# Mutating a minibinder against a Desulfoluna RES domain protein

The target was a RES domain-containing protein from Desulfoluna, and the sequence used may represent just one domain of it. The site was a largely hydrophobic patch formed by helices, strands and loops, with acidic residues at one edge. The binder was a helical miniprotein of 84 residues.

Target sequence: MITLYRITSRRFGRDAAEAFSGDGARLYPGRWNSGGTPVVYTAETLSLAMLEMLVHLDEAMLAQRYVYFTLEVPDASVISLSPLLLPEGWASYPAPSATRQLGDAWLLAGEFLALKVPSALNPVEHTFLINPSHPDFSHCTVSGPISFVFDERLKDRT

Starting binder sequence: MRERRRRRREERRELFQEAMEILAELADRLAYDGYDPEALRRLIERYEALLEKMRRRFGSPDADSVGNVVFLEALARQVAGRFR

Folding the sequences together gives this model.
Amino acid sequence: MITLYRITSRRFGRDAAEAFSGDGARLYPGRWNSGGTPVVYTAETLSLAMLEMLVHLDEAMLAQRYVYFTLEVPDASVISLSPLLLPEGWASYPAPSATRQLGDAWLLAGEFLALKVPSALNPVEHTFLINPSHPDFSHCTVSGPISFVFDERLKDRT
Amino acid sequence: MRERRRRRREERRELFQEAMEILAELADRLAYDGYDPEALRRLIERYEALLEKMRRRFGSPDADSVGNVVFLEALARQVAGRFR
């Protein structure tokens, strides 16, 4: 089992079904998907999940209340994208079309519950894309929501 | 029933994983040691045979494997584009 972490705002993370619906990324795509496709972004560690949010949050959003969930995923349900197969510029900002196209194709394939890719922010650690429609999701264990707020010192990032 | 579906799904996943491993090996050989044309040709032949096996074994009109081939072809284009 691999333990993964997902942060949502308290408003959009009332329960596991909402947090793992994939609606957030469907409406506001990430690096590895195009709009219209449900997918869930999770992080290898809670600290990575927090860092991934911090790069997009302004001061007002940092003051909001957040929750995190844990997702325990069977190892056999995960496939890793070898670093040798990463498209050129995969970590750039803004994200290139190549990473979106690969994630879309992986979701269409539907073969594995999870795709393990390096984090663009910290390539030593990983982001896991979760296909919320995959039947192996029923073999996962979800815990949460667990409330937190970002440390007040983070609000002085101007 | 359940066991037969599990074995079929496991076979499909094994073929998918093998295809990704072949592509990673192709990328590695193209990046690090001037290529041996025969070794590369054998890997390409294995990859193409594997895709054909996936289409034959799992490629019915309603089959889930169409998306697998699309994903693997996207990866192959990415690898090929690095070495033009």

All structures and binding effects described here came from computation, and none from experiment.

The starting binder met the target through helices 1 and 3. On helix 1, R12 and R13 formed salt bridges with target E111, while F16, Q17 and M20 lay over target I79 and its neighbours. On helix 3, F71 rested against target L102, A105 and W106, and L75 against target L81, L85 and L102. Each variant was made from, and compared with, the best design up to that point, called the reference. All mutations were in the binder.

## Q17R

Q17R was predicted to strengthen binding. The glutamine, on helix 1, had only leaned against target I79. Arginine kept that contact, reached target F112, and hydrogen-bonded to the backbone of target A76 and V78. Its long side chain can lie along a hydrophobic surface while its tip donates hydrogen bonds to carbonyl oxygens, a combination that probably suited this spot. The variant became the reference.

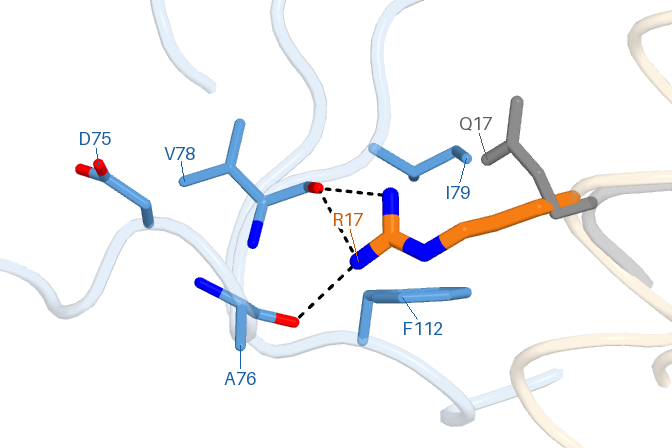
Q17R near target A76, V78, I79 and F112, with the old side chain in gray, the new one in orange and target residues in blue. In every panel, a dashed line is a polar contact in that particular model; a bond that most other predictions lack is treated as absent in the text.

## R13W+N68V

Predicted affinity rose with R13W+N68V. On helix 1, R13 had formed salt bridges with target E111 and D136. Tryptophan gave these up, but still lay against target E111 and F112 and hydrogen-bonded to E111. On helix 3, valine traded the hydrogen bond between N68 and target E111 for nonpolar contact with E111 and F112. Elsewhere, binder M20 gained target L85 and binder Q78 bonded to the backbone of target A98, while R17 lost its backbone hydrogen bonds.

Covering target F112 with more hydrophobic surface may have outweighed the polar losses, although this variant could not divide the credit between its mutations. Both were carried forward.

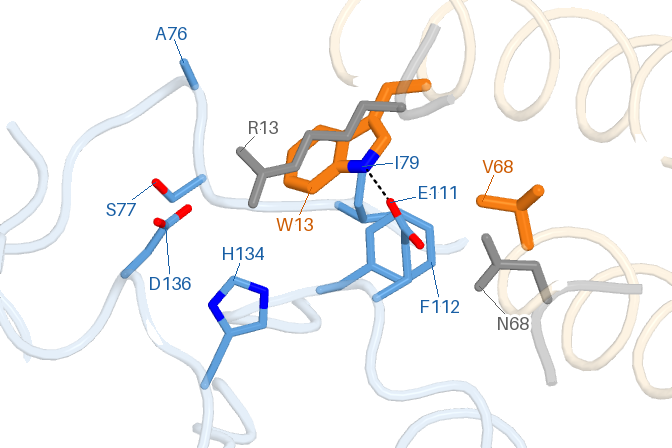
R13W+N68V, shown with target residues including E111, F112 and D136.

## L23V+F71L

L23V+F71L was predicted to weaken binding sharply. In the reference, L23 on helix 1 only grazed target L85, whereas F71 on helix 3 sat against target L102, A105 and W106. The variant could not be placed reliably on the target, so it offered no new contacts to inspect. Losing the aromatic ring was a plausible cause, but the smaller, β-branched valine might also have disturbed helix 1. Neither mutation was kept.

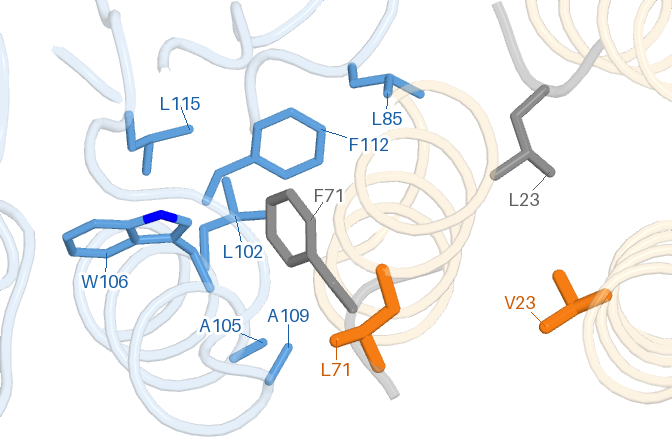
L23V+F71L, shown with target L85, L102, A105 and W106.

## L75M

L75M was expected to hurt binding. Leucine at this helix 3 position touched target L81, L85 and L102. Methionine retained L85 and L102 but lost L81, and binder W13 lost its packing against target E111. A branched side chain may have filled the space among these leucines better than the slender, flexible methionine. The reference was unchanged.

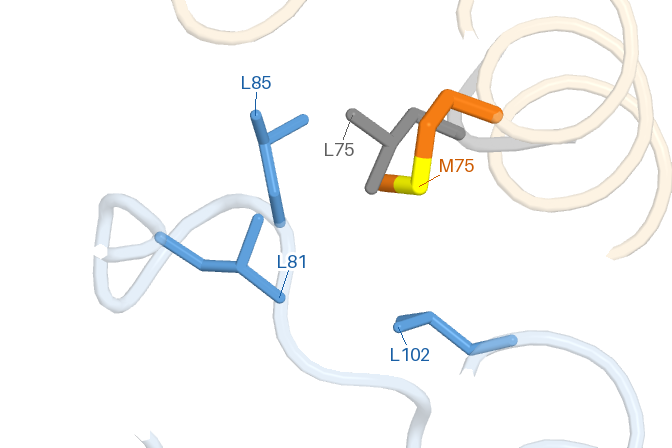
L75M beside target L81, L85 and L102.

## A27Y+F71Y

With A27Y+F71Y, predicted affinity fell steeply. A27, on helix 1, had made only marginal contact with target L84, and F71 had occupied the hydrophobic surface around target W106. No trustworthy bound arrangement emerged for the variant. Tyrosine at 71 might have pushed a hydroxyl into nonpolar surroundings, or tyrosine at 27 might have been too bulky for the space an alanine had held. The two explanations could not be separated, and the variant was dropped.

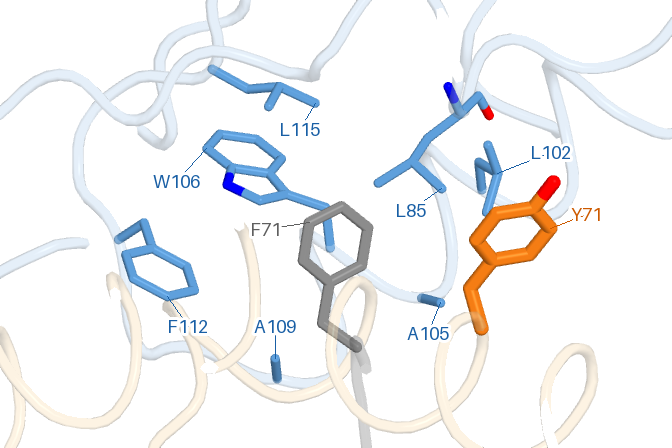
F71Y near target L102, A105 and W106, with the variant laid onto the earlier design's pose.

## A24E+F71W

A24E+F71W left predicted binding about the same. Tryptophan kept the contacts of F71 with target L102, A105 and W106 and extended to target I79 and L115. On helix 1, A24 had touched target L84 and L85, while glutamate touched target S82 instead. Binder M20 also lost target L85, L75 lost target L81, and W13 stopped packing against target E111.

The surface evidently had room for a larger ring in the model. A gain there might have been cancelled by placing a charge beside the target leucines, or both mutations might have been nearly neutral. The reference stayed in place.

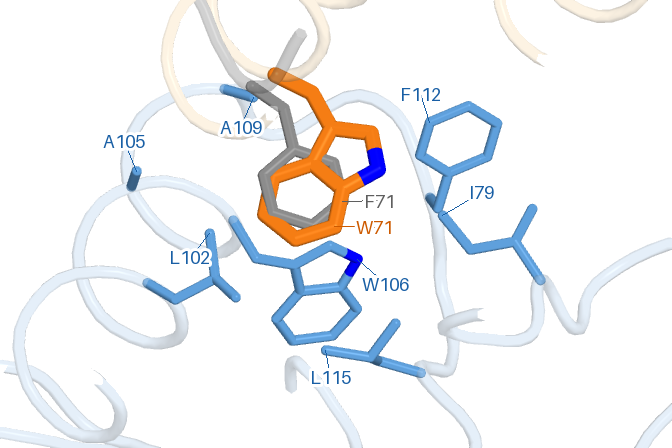
F71W among target I79, L102, A105, W106 and L115.

## R82W

R82W was predicted to weaken binding. R82, near the end of helix 3, had hydrogen-bonded to the backbone of target L84, L85 and L86, where a target helix gives way to a loop. Tryptophan kept only the packing against L85, and the bond from binder Q78 to target A98 also disappeared. Carbonyls exposed at the end of a helix are good partners for a positively charged donor, which probably explained the preference for arginine. R82 was retained.

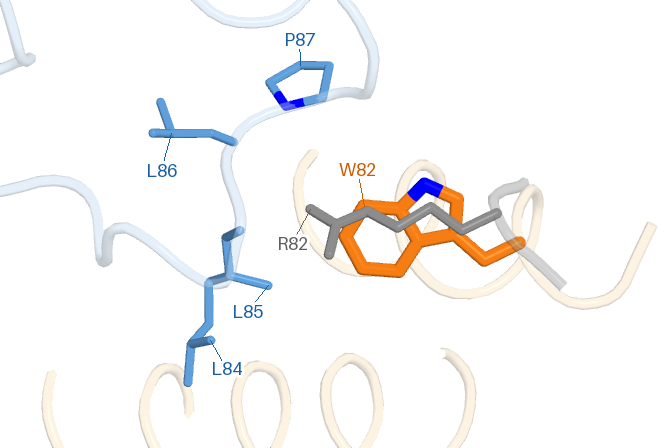
R82W next to target L84, L85, L86 and P87.

## R12H

R12H was expected to hurt binding badly. R12, on helix 1, had lain against target E111 and formed a salt bridge with it. Histidine still touched E111 and made a hydrogen bond, but the salt bridge was gone, as were the contacts from binder D28 to target L84 and from binder Q78 to target A98. Histidine is shorter and mostly uncharged at neutral pH, so the result suggested that a hydrogen bond could not stand in for the charge pair. The mutation was discarded.

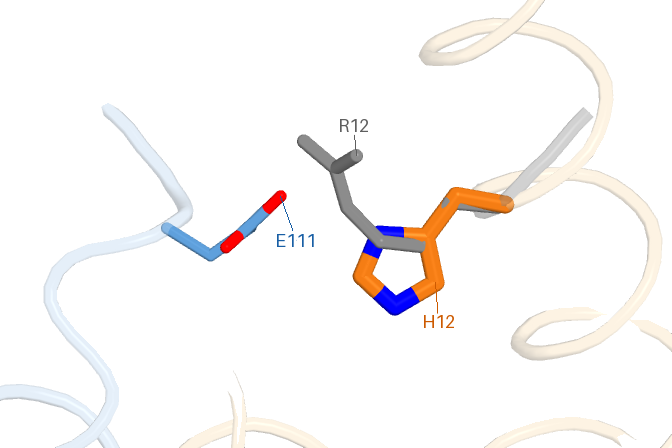
R12H beside target E111.

## R12N+F71L

R12N+F71L brought a large drop in predicted affinity. It removed both the charge that had paired with target E111 and the ring that had rested on target L102, A105 and W106. The position of the variant on the target was too uncertain to assign contacts. Each position had already featured in a large predicted loss, so either mutation could have been responsible. The reference remained as it was.

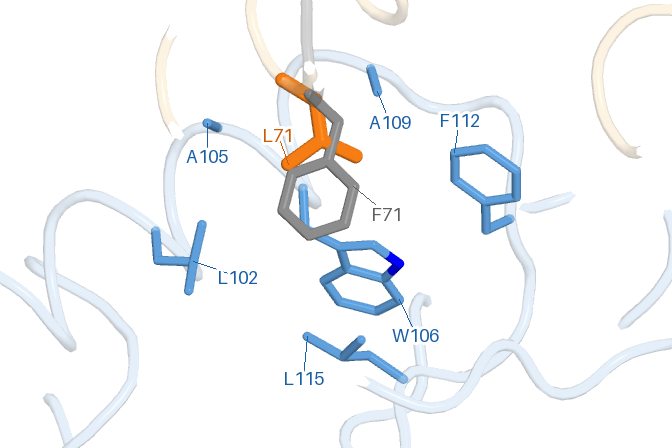
F71L, shown with target L102, A105 and W106.

## R12Y+W13V

R12Y+W13V was predicted to make binding much weaker. Tyrosine touched target E111 but could not form the salt bridge that R12 had made. Valine kept contact with target F112 while losing both the packing and the hydrogen bond between W13 and E111. Binder R9 switched its salt bridge from target D136 to E111, M20 gained target L81, and Q78 lost its bond to target A98. The shift of R9 apparently did not make up for the changes at 12 and 13, and the pair was set aside.

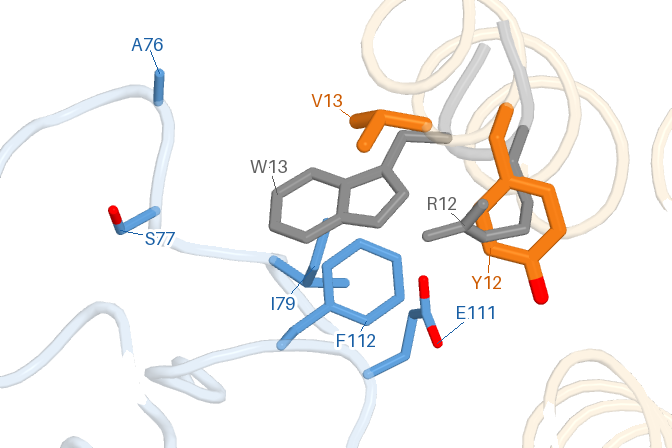
R12Y+W13V, shown with target residues including I79, E111 and F112.

## R12A

Predicted affinity fell sharply with R12A. Alanine made no lasting contact with the target where arginine had paired with E111. Neighbouring W13 also lost its hydrogen bond and packing with E111, and binder Q78 lost its bond to target A98. Together with R12H, this single mutation pointed to a need for a long, positively charged side chain at 12. R12 stayed.

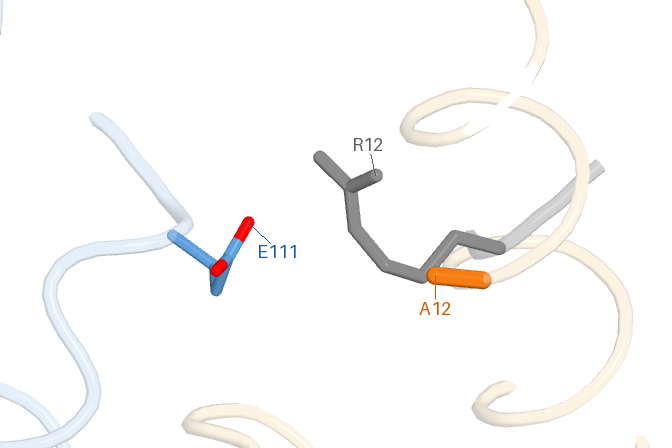
R12A near target E111.

## W13R

W13R, which restored the starting residue, was predicted to weaken binding. Arginine again formed salt bridges with target E111 and D136 and, like tryptophan, lay against E111 and F112. Binder F16 regained target E111 and R17 regained target V78 and F112, while M20 lost target L85.

These mostly added contacts did not readily explain the decline. The broad indole ring may simply have covered the surface around F112 better. The reversal did show that, with V68 present, the predictions preferred tryptophan at 13, and W13 was kept.

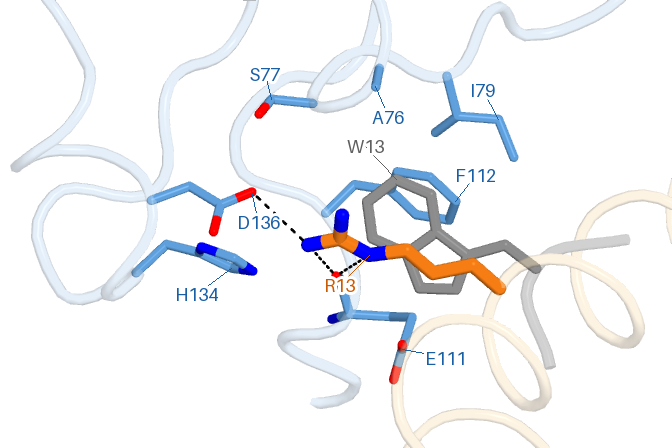
W13R, shown with target residues including E111, F112 and D136.

## F16T+L75I

F16T+L75I was expected to help binding. On helix 1, F16 had touched target I79 and F112, and threonine kept only F112. On helix 3, isoleucine held target L81 and L85 but gave up the contact L75 had made with L102. Around them, binder W13 gained target A76, and R17 recovered its hydrogen bonds to the backbone of target A76 and V78. Binder F71 lost target L102, and Q78 lost its bond to target A98.

The smaller residue at 16 may have let helix 1 settle closer to the target, and isoleucine, unlike methionine, preserved the L81 contact. Neither mutation was tested alone, so the gain belonged to the pair. This variant became the reference.

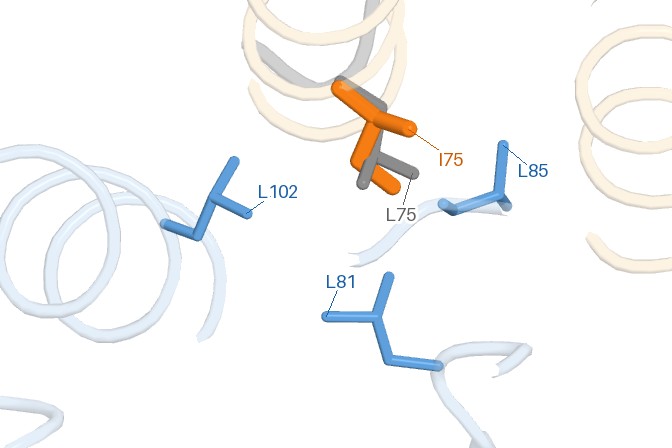
L75I beside target L81, L85 and L102.

## E52D+G67L

E52D+G67L was predicted to weaken binding severely. E52, on helix 2, had no persistent contact with the target, and G67, on helix 3, just brushed target A109. The variant yielded no dependable bound structure. A leucine in place of glycine could have collided with the target and held the helix away, although aspartate, a poorer helix former than glutamate, might also have unsettled the binder. Neither mutation was carried forward.

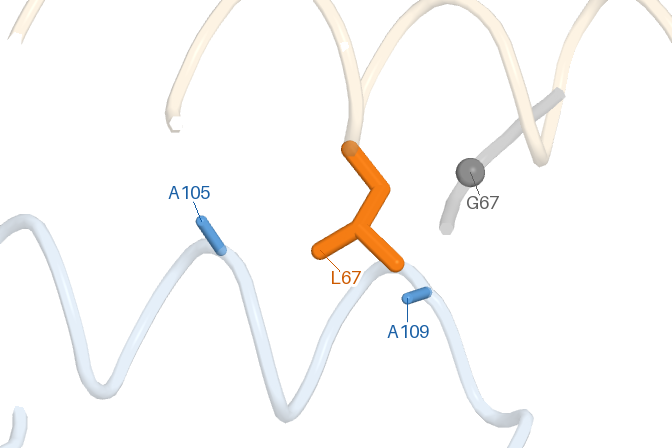
G67L near target A105 and A109, with the variant laid onto the earlier design's pose.

## A24V+D62Y

Predicted affinity fell with A24V+D62Y. A24 had touched target L84 and L85, and valine retained only L85. Position 62, in a binder loop, made no stable target contact as either aspartate or tyrosine. Binder A27 picked up target L84 and W13 bonded to the backbone of target E111, while Q78 lost its packing against target A98. These small exchanges gave no clear reason for the decline, and the variant was not kept.

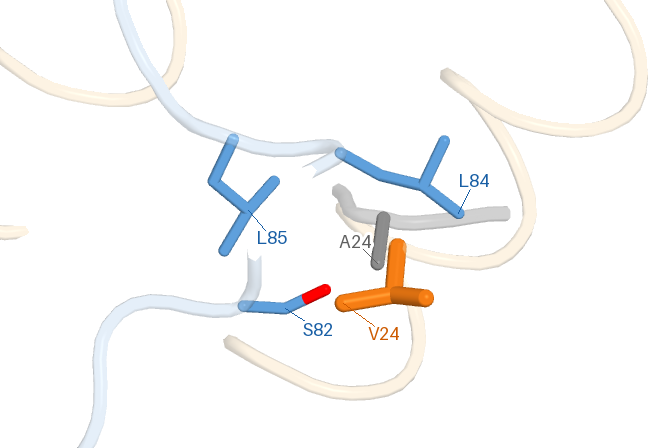
A24V, shown with target S82, L84 and L85.

## What the predictions favored at this site

The best design overall carried R13W+F16T+Q17R+N68V+L75I. It was predicted to bind far better than the starting design, and its interface was modelled with confidence.

Final binder sequence: MRERRRRRREERWELTREAMEILAELADRLAYDGYDPEALRRLIERYEALLEKMRRRFGSPDADSVGVVVFLEAIARQVAGRFR

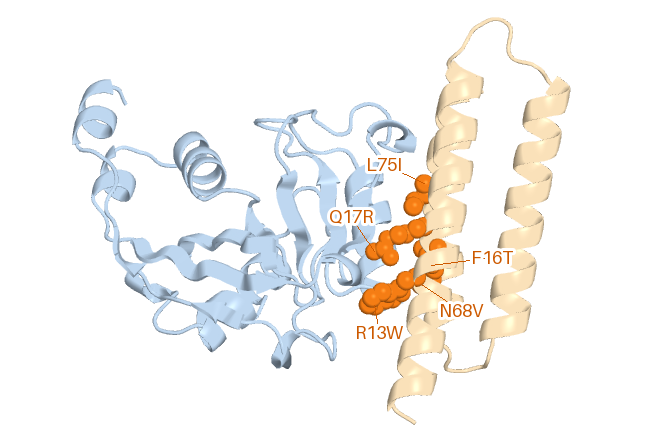
The whole final complex, with the target in pale blue, the binder in pale orange and the side chains that differ from the start as orange spheres.

At the acidic edge, the predictions most clearly favored arginine at binder position 12, paired with target E111, and every variant that replaced it fared far worse. Beside it they preferred tryptophan to arginine at 13, lying across target A76, S77, E111 and F112. Arginines at 17 and 82 were favored as hydrogen bond donors to the target backbone, at A76 and V78 and at L84 and L86 respectively. Binder T16 and V68 bordered target F112 and E111, though each was introduced only as part of a pair.

Across the hydrophobic patch, the predictions favored a nonpolar aromatic ring at binder 71, against target A105 and W106. Phenylalanine served, and tryptophan was tolerated alongside A24E. They also favored a branched aliphatic side chain at 75, against target L81 and L85, with binder M20 and A24 covering the rest of the surface from target I79 to L85.

The changes to avoid, according to the predictions, were removing the charge at 12, restoring arginine at 13, and placing methionine at 75 or tryptophan at 82. Leucine or tyrosine at 71 and added bulk at 24, 27 or 67 also called for caution, although that evidence came only from paired mutations.